Designing a minibinder against an equine lipocalin

How can a small helical protein grip a stretch of β-sheet where nonpolar and aromatic side chains lie among acidic and basic ones? That is the problem posed by this site on a lipocalin/cytosolic fatty-acid binding domain-containing protein from Equus.

Target sequence: MKILLLTLVLGVVCADQEPQSETDYSLTPGEWYTTSIASDDTEKIQENGPLRGYSRRIECISNCSTVAITFYQKINGECRKYIVVGTSTKDDIYKVDFLGENYFQFIFKSSDSLVIYGENVDDEGKVTLVTELLAKEHSVSEQDYQKFKELTEEKGIPAENIEDIINTDDCPN

Starting binder, 82 residues: MSFKDLFEALEILEREDKEDPEEYVVYFLRSIKKYALEEIAKEKDEEEKEKEKKEFLEEIKKKASFIGKKYAEEIIEAVESQ

Predicted complex (target, then binder):
């Protein structure tokens, strides 16, 4: 198992360097529901937070080089629908305009779930880090939740900043 | 984002239920305008540039009532000024 030990060391270095998950975790269009989110600015993702998004649908244009994303924001109990369009950069990072500039990528996918890492840059240039766990069925396995938690920490967001928001999703389809 | 992609994006928007389209589509339409202007600016052949502008403007005008008259006029004015 000496080859395995060498592989583990190289794997750690590659994990720091590579979101190799981009090619392994390409976008799957369809209906997606946000179950959990995390941020280094928890006020932005708590109840009434401007970045507390409730996903509905991701649609692809031109082999997913362009995407249309439909989601809700909830402010004082009112669901506000948005549709946004974004384009893939050369690094499989998507750029979307919504409350500033957003740069995001898919960093994990299973049969039922998707993990997104994003950075919002507001009009003052402040960067907010966000991770999102999306589900096909309004819930995810414990295994996928633990993966989301691990990935969130790898991005430098404390796991205690995770908000489990699916039970507050009372927005229309 | 090509003009073909821009037209396809507008078809996605057309499928949406439009009780209050101005509010939920504003970011989408601002992006469409930005991408159209970028594509026009990339075209160095003046004859092809004018053809692309005309085709895009015809599509925007056809969809003006659906897009919202204010946003359609904003996009048209921006493109015509290029």
């Amino acid at each position: 198992m000496k080859i395995l030990l060498l592989t583990l060391v190289l794997g750690v270095v590659c994990a720091d360097q590579e979101p190799q998950s981009e090619t392994d975790y390409s976008l799957t269009p369809g209906e997606w529901y946000t179950t959990s989110i995390a941020s280094d600015d928890t006020e932005k993702i708590q109840e009434n937070g401007p970045l507390r998004g409730y996903s509905r649908r991701i649609e692809c244009i031109s082999n997913c080089s362009t995407v249309a994303i439909t989601f809700y924001q909830k402010i004082n109990g009112e669901c506000r629908k948005y549709i946004v369009v974004g384009t893939s950069t050369k690094d499989d990072i998507y750029k979307v305009d919504f409350l500033g500039e957003n740069y995001f990528q898919f960093i994990f996918k299973s049969s039922d779930s998707l993990v997104i890492y994003g950075e919002n840059v507001d009009d003052e240039g402040k960067v907010t880090l966000v991770t999102e766990l999306l589900a096909k069925e309004h819930s995810v396995s414990e295994q996928d939740y633990q993966k989301f938690k691990e990935l969130t920490e790898e991005k430098g967001i404390p796991a205690e900043n995770i908000e489990d928001i699916i039970n507050t999703d009372d927005c229309p389809n | 984002m090509s003009f073909k992609d821009l037209f396809e994006a507008l078809e996605i928007l057309e499928r949406e239920d439009k009780e209050d389209p101005e509010e939920y589509v504003v970011y989408f339409l601002r992006s469409i305008k930005k991408y159209a202007l970028e594509e026009i600016a990339k075209e160095k052949d003046e004859e092809e540039k004018e053809k692309e502008k005309k085709e895009f403007l015809e599509e925007i005008k056809k969809k003006a009532s659906f897009i919202g008259k204010k946003y359609a006029e904003e996009i048209i004015e921006a493109v015509e000024s290029q």

All structures and binding outcomes here are computed, and none has been checked by experiment. Each candidate is made by changing the incumbent, the best binder so far.

Q: Binder D5 rests on target I61, A9 grazes it, and Y27 lies against target Y82 and F98. What does D5N/A9G/Y27R do?

A: Predicted affinity falls sharply, and no reliable binding mode emerges. Lost aromatic packing or a helix loosened by glycine could be responsible.

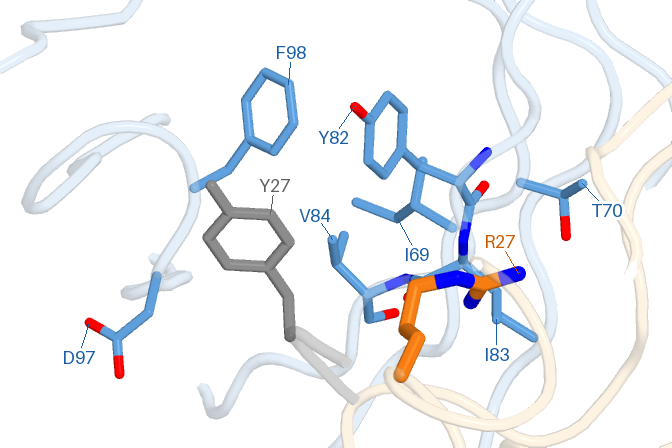
Y27R overlaid on the earlier pose near target Y82 and F98, with the old side chain gray, the new one orange and target residues blue. The close-ups each come from a single predicted structure, whose polar contacts are dashed; a bond that most other predictions lack is treated as absent in the text.

Q: Binder I12 contacts target E59, I61 and A68, while S31 brushes target V85 and D97. Binder K34 pairs with target D97, close to target K95. How does I12N/S31Y/K34H fare?

A: It is predicted to impair binding severely, leaving no dependable pose. A polar asparagine may suit the largely nonpolar patch poorly, though the changes cannot be separated.

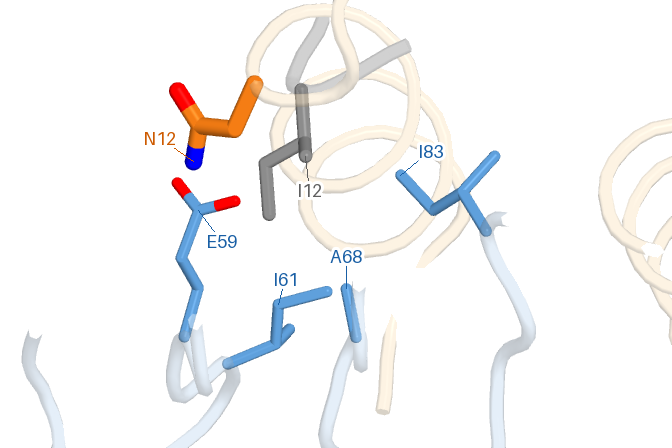
I12N overlaid on the earlier pose beside target E59, I61 and A68.

Q: Binder E23, in a loop, only grazes target Y82. What follows from E23D?

A: Predicted affinity is essentially unchanged, and the incumbent stays. The shorter acid keeps the same charge and marginal contact.

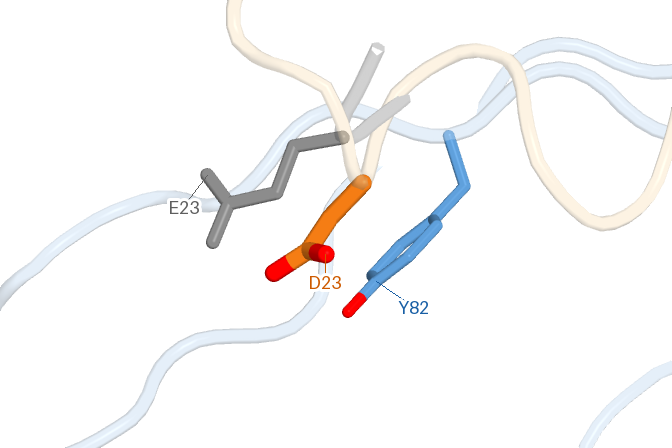
E23D beside target Y82.

Q: Binder E16 forms salt bridges with target R57 and K81, touches target I83 and lies near target E59. Binder L13 skims target I83, and S31 skims target V85 and D97. What about L13H/E16L/S31G?

A: Predicted affinity drops steeply, and the binder cannot be placed with confidence. Lost salt bridges, a polar histidine or a glycine within helix 2 might each contribute.

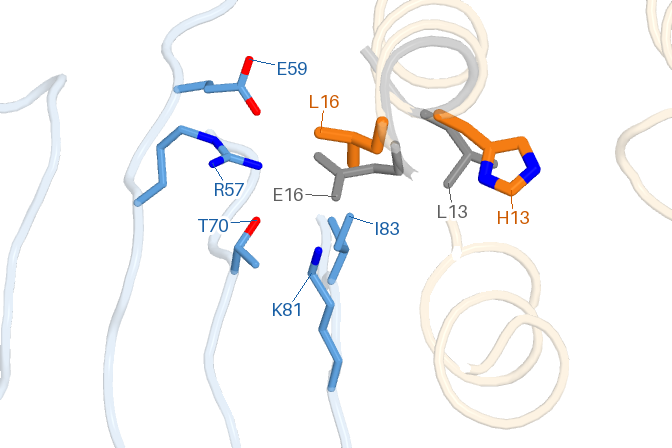
E16L and L13H with target R57, E59, K81 and I83.

Q: Binder K34 sits between attraction to target D97 and repulsion from target K95. What happens with K34Q alone?

A: The change is predicted to improve binding, and this candidate becomes the incumbent. Q34 makes no lasting contact, but binder R30 now pairs with target D97, Y27 also reaches that aspartate, and Y35 meets target G86. Removing the charge probably relieves repulsion while the arginine takes over the salt bridge.

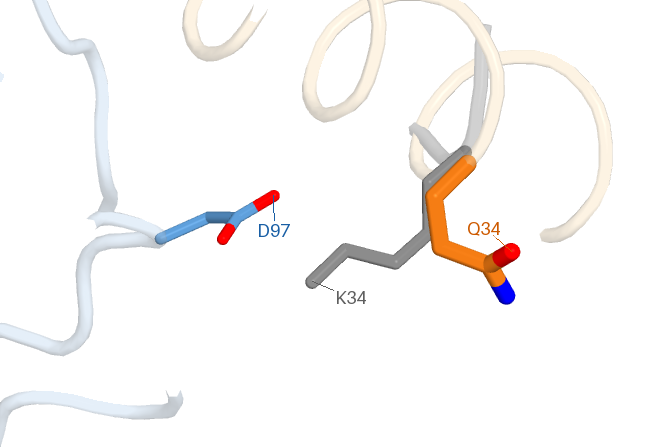
K34Q beside target D97.

Q: Binder Y24 lies along target K81, Y82 and I83, with a backbone hydrogen bond to the last. E16 bridges to target R57 and K81, and E23 grazes target Y82. What does E16W/E23K/Y24F do?

A: Predicted affinity falls a long way, with no trustworthy pose. The bulky tryptophan or the extra positive charge near basic target residues may be at fault.

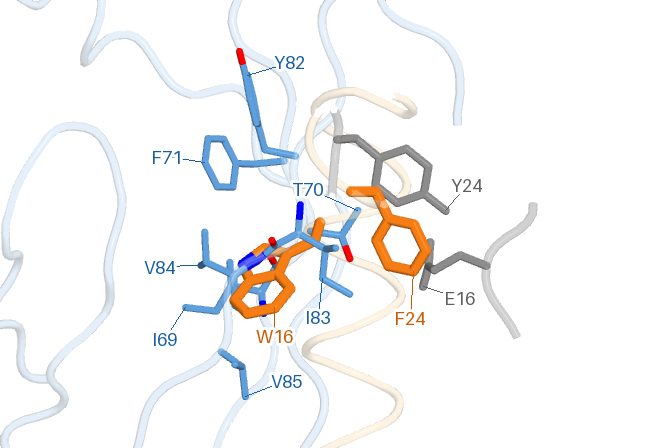
E16W and Y24F overlaid on the earlier pose near target Y82 and I83.

Q: What if Y24D alone replaces the ring lying along target K81, Y82 and I83?

A: This is predicted to impair binding. D24 keeps the backbone bond and touches target K81, but loses the other packing. Binder E23 gains a salt bridge to target R80, while Y35 loses its contact with target G86 and its hydrogen bond to target T87. The losses apparently outweigh the gain in this setting.

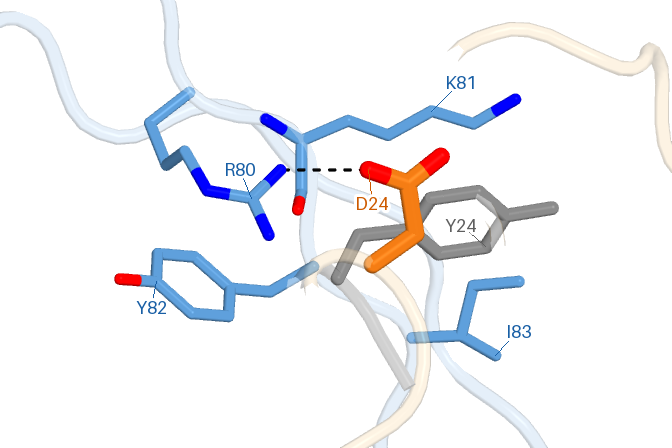
Y24D with target R80, K81, Y82 and I83.

Q: Binder Y27 covers target Y82, D97 and F98, F28 covers target I83, V84 and V85, and E23 brushes target Y82. How does E23Q/Y27T/F28L compare?

A: Predicted binding is much weaker, and no convincing complex forms. Shrinking both aromatic residues plausibly removes too much packing surface.

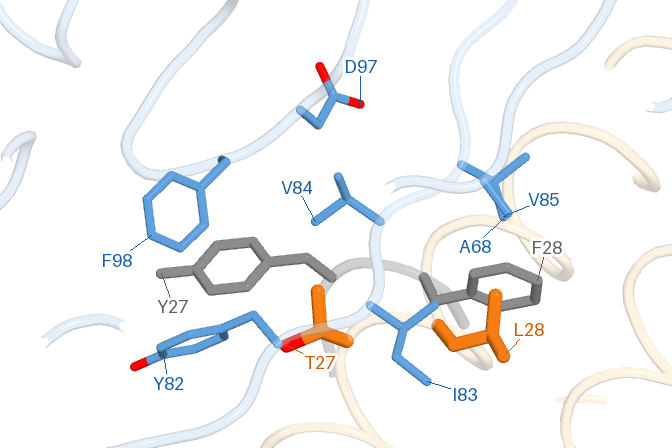
Y27T and F28L with target Y82, I83, V84, V85 and F98.

Q: Binder Y35 lies on target G86 and T87, I32 grazes target V85, and Y27 covers target Y82, D97 and F98. What comes of Y27V/I32M/Y35N?

A: Predicted affinity falls sharply. V27 only skims the target, M32 and N35 make no stable contact, and the backbone bond to target I83 disappears. New contacts from binder M1, A9 and L13 seem unable to replace two tyrosine rings.

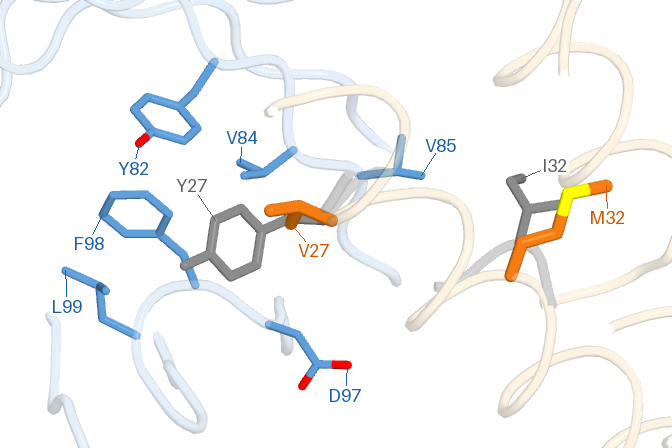
Y27V and I32M with target Y82, V85, D97 and F98.

Q: Binder I12 sits against target E59, I61 and A68. What is the effect of I12A?

A: This single change is predicted to impair binding greatly, and no reliable pose remains. Alanine is probably too short to fill the space that isoleucine occupies.

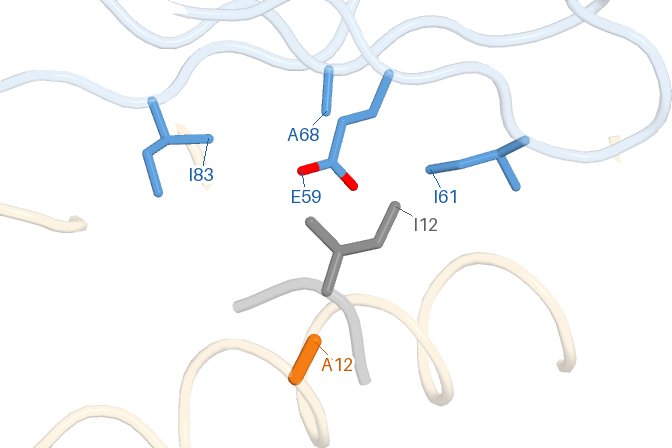
I12A with target E59, I61, A68 and I83.

Q: Binder I32 has only a glancing contact with target V85. What does I32W do?

A: Predicted affinity falls. Tryptophan makes the same faint contact, so the contacts do not explain the loss.

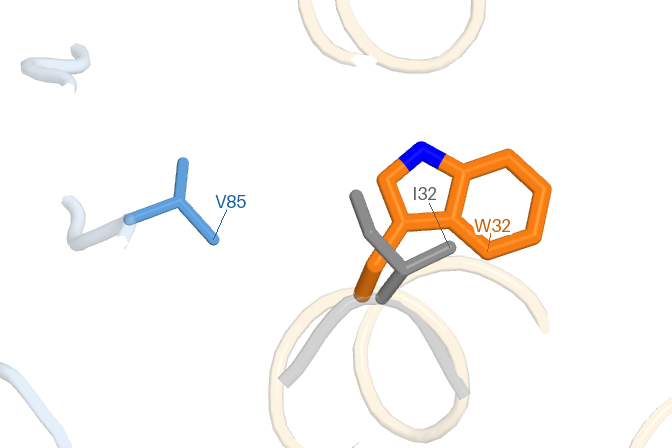
I32W beside target V85.

Q: Binder E8 rests on target I61, E16 pairs with target R57 and K81, and Y24 lines target K81 to I83. How does E8G/E16V/Y24D fare?

A: It is predicted to impair binding. D24 keeps the backbone bond and pairs with target K81, but G8 and V16 scarcely reach the target, and binder D5 and Y35 lose contacts. Glycine may loosen helix 1 where it meets target I61.

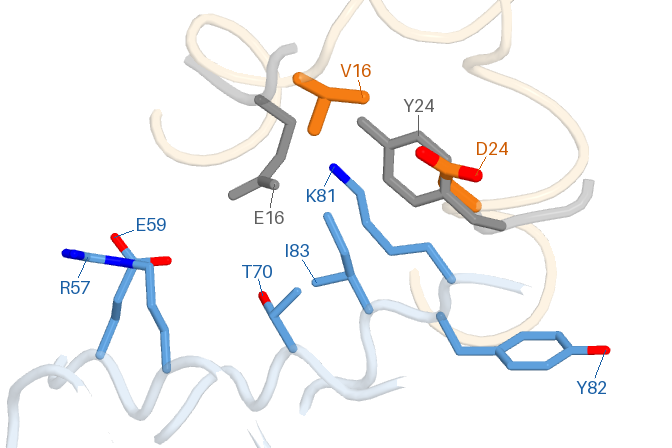
Y24D and E16V with target R57, K81, Y82 and I83.

Q: Binder R30 pairs with target D97, Y27 covers target Y82, D97 and F98, and E23 skims target Y82. What about E23Y/Y27L/R30K?

A: A large fall in predicted affinity follows, without a credible pose. Losing the Y27 ring is again a suspect, although that change never occurs alone.

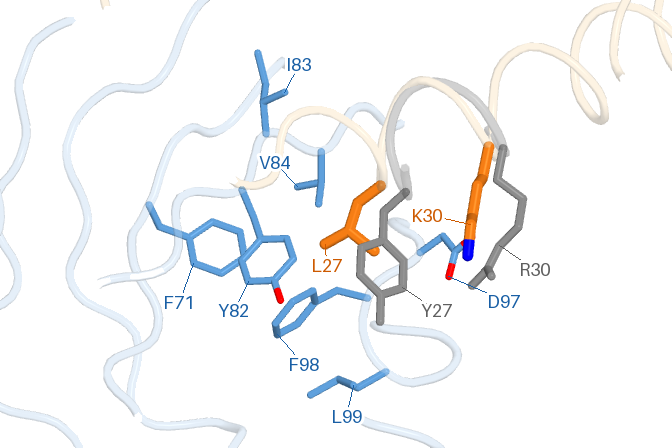
Y27L and R30K overlaid on the earlier pose near target Y82, D97 and F98.

Q: Binder D5 touches target I61, Y24 lines target K81 to I83, and S31 brushes target V85 and D97. What does D5W/Y24E/S31V do?

A: Predicted binding is badly impaired, and the binder's placement becomes uncertain. Crowding by tryptophan or valine could add to the loss of tyrosine packing.

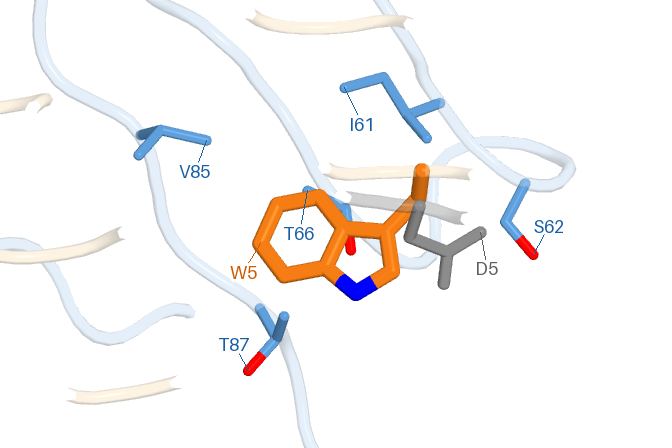
D5W overlaid on the earlier pose near target I61, S62 and T66.

Q: Binder A9 lightly touches target I61 and V85. What happens with A9E?

A: Predicted affinity plunges, with no dependable pose. A long, charged side chain probably cannot fit beside these nonpolar residues, so a light contact need not mean spare room.

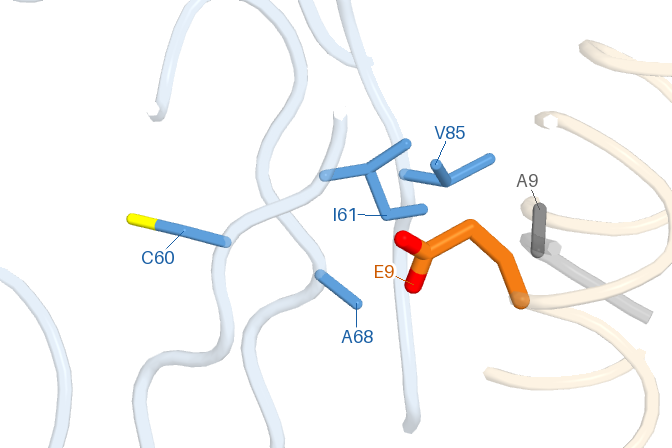
A9E overlaid on the earlier pose near target I61, A68 and V85.

Q: Binder E11 has no persistent target contact. E16 pairs with target R57 and K81 near target E59, and Y24 lines target K81 to I83. How does E11D/E16V/Y24D fare?

A: Predicted affinity rises, making this the incumbent. V16 sits against target I83, D24 touches target K81 and keeps the backbone bond, and D11 stays off the interface. Valine may preserve packing while removing repulsion from target E59. The same E16V/Y24D pair loses ground alongside E8G, so keeping E8, adding D11 or both seem to matter.

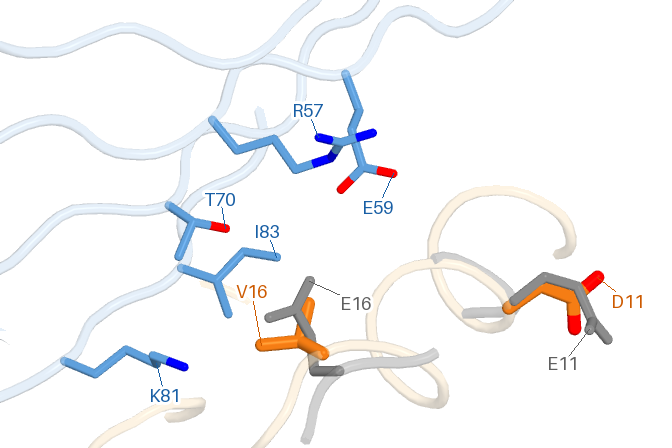
E16V and E11D with target R57, E59, K81 and I83.

Q: Binder L6 makes no lasting contact with the target. What does L6I do?

A: Predicted affinity holds about level, and the change is not kept. I6 also stays off the interface. Binder D24 gains a salt bridge to target R80 while Y35 loses contacts with target G86 and K95, shifts that may offset each other.

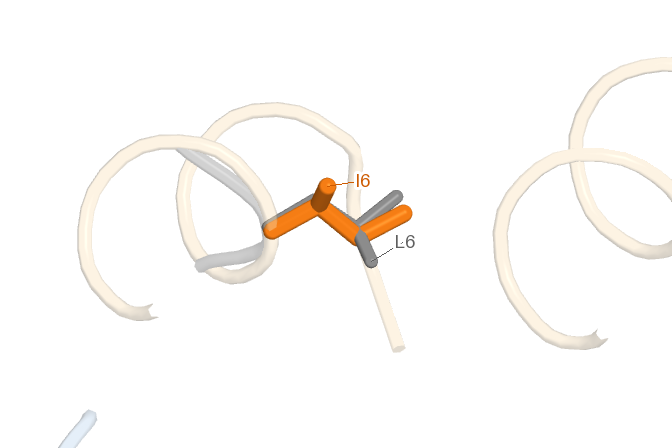
L6I, with no target residue near enough to be drawn.

Q: Binder E22 and V25, in a loop, and Y71, in helix 4, all lack stable target contacts. What follows from E22K/V25S/Y71P?

A: The combination is predicted to improve binding and is carried forward. S25 grazes target I83, while K22 and P71 remain off the interface. Binder M1 gains contact with target T87, and Y35 loses a hydrogen bond to the backbone of target K95. These small shifts do not explain the gain.

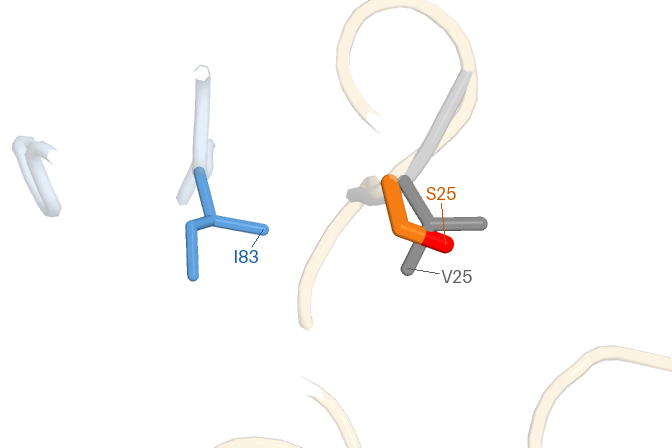
V25S beside target I83.

The best design overall carries E11D/E16V/E22K/Y24D/V25S/K34Q/Y71P. It has a confidently modelled interface and is predicted to bind far better than the start.

Final sequence: MSFKDLFEALDILERVDKEDPKEDSVYFLRSIKQYALEEIAKEKDEEEKEKEKKEFLEEIKKKASFIGKKPAEEIIEAVESQ

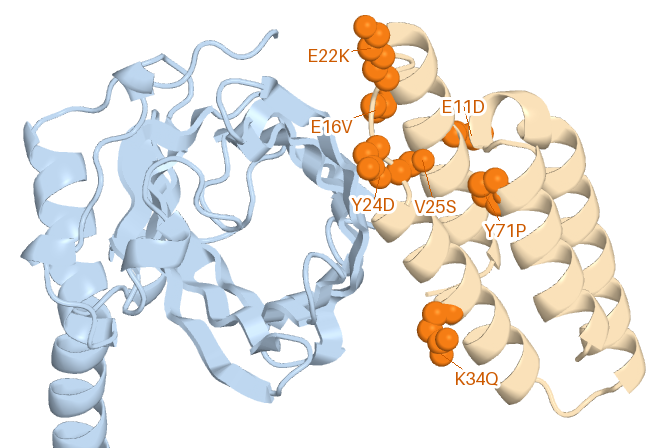
The final complex, with the target pale blue, the binder pale orange and side chains that differ from the start shown as orange spheres.

The predictions favor a binder with a closely fitted nonpolar center. On helix 1, that means a substantial aliphatic residue at position 12 against target I61 and A68, a small one at position 9 and, in the best combination, valine at position 16 against target I83. Binder D5 and E8 also cover target I61. On helix 2, aromatic residues appear to be preferred: Y27 over target Y82 and F98, F28 over target I83 to V85, and Y35 at target T87. The evidence for these rings comes only from combined changes.

Around that center, the favored design matches charges: binder R15 with target E59, binder E19 with target R57, binder D24 with target R80, and binder R30 with target D97. Position 34 does better as neutral glutamine than as a lysine near target K95. Position 24 also hydrogen bonds backbone to backbone with target K81 and I83, though aspartate there is favored only with suitable accompanying changes. The predictions argue against shrinking I12, putting glutamate at position 9 or tryptophan at position 32 and, less directly, against removing the helix 2 rings or placing glycine in the contacting helices.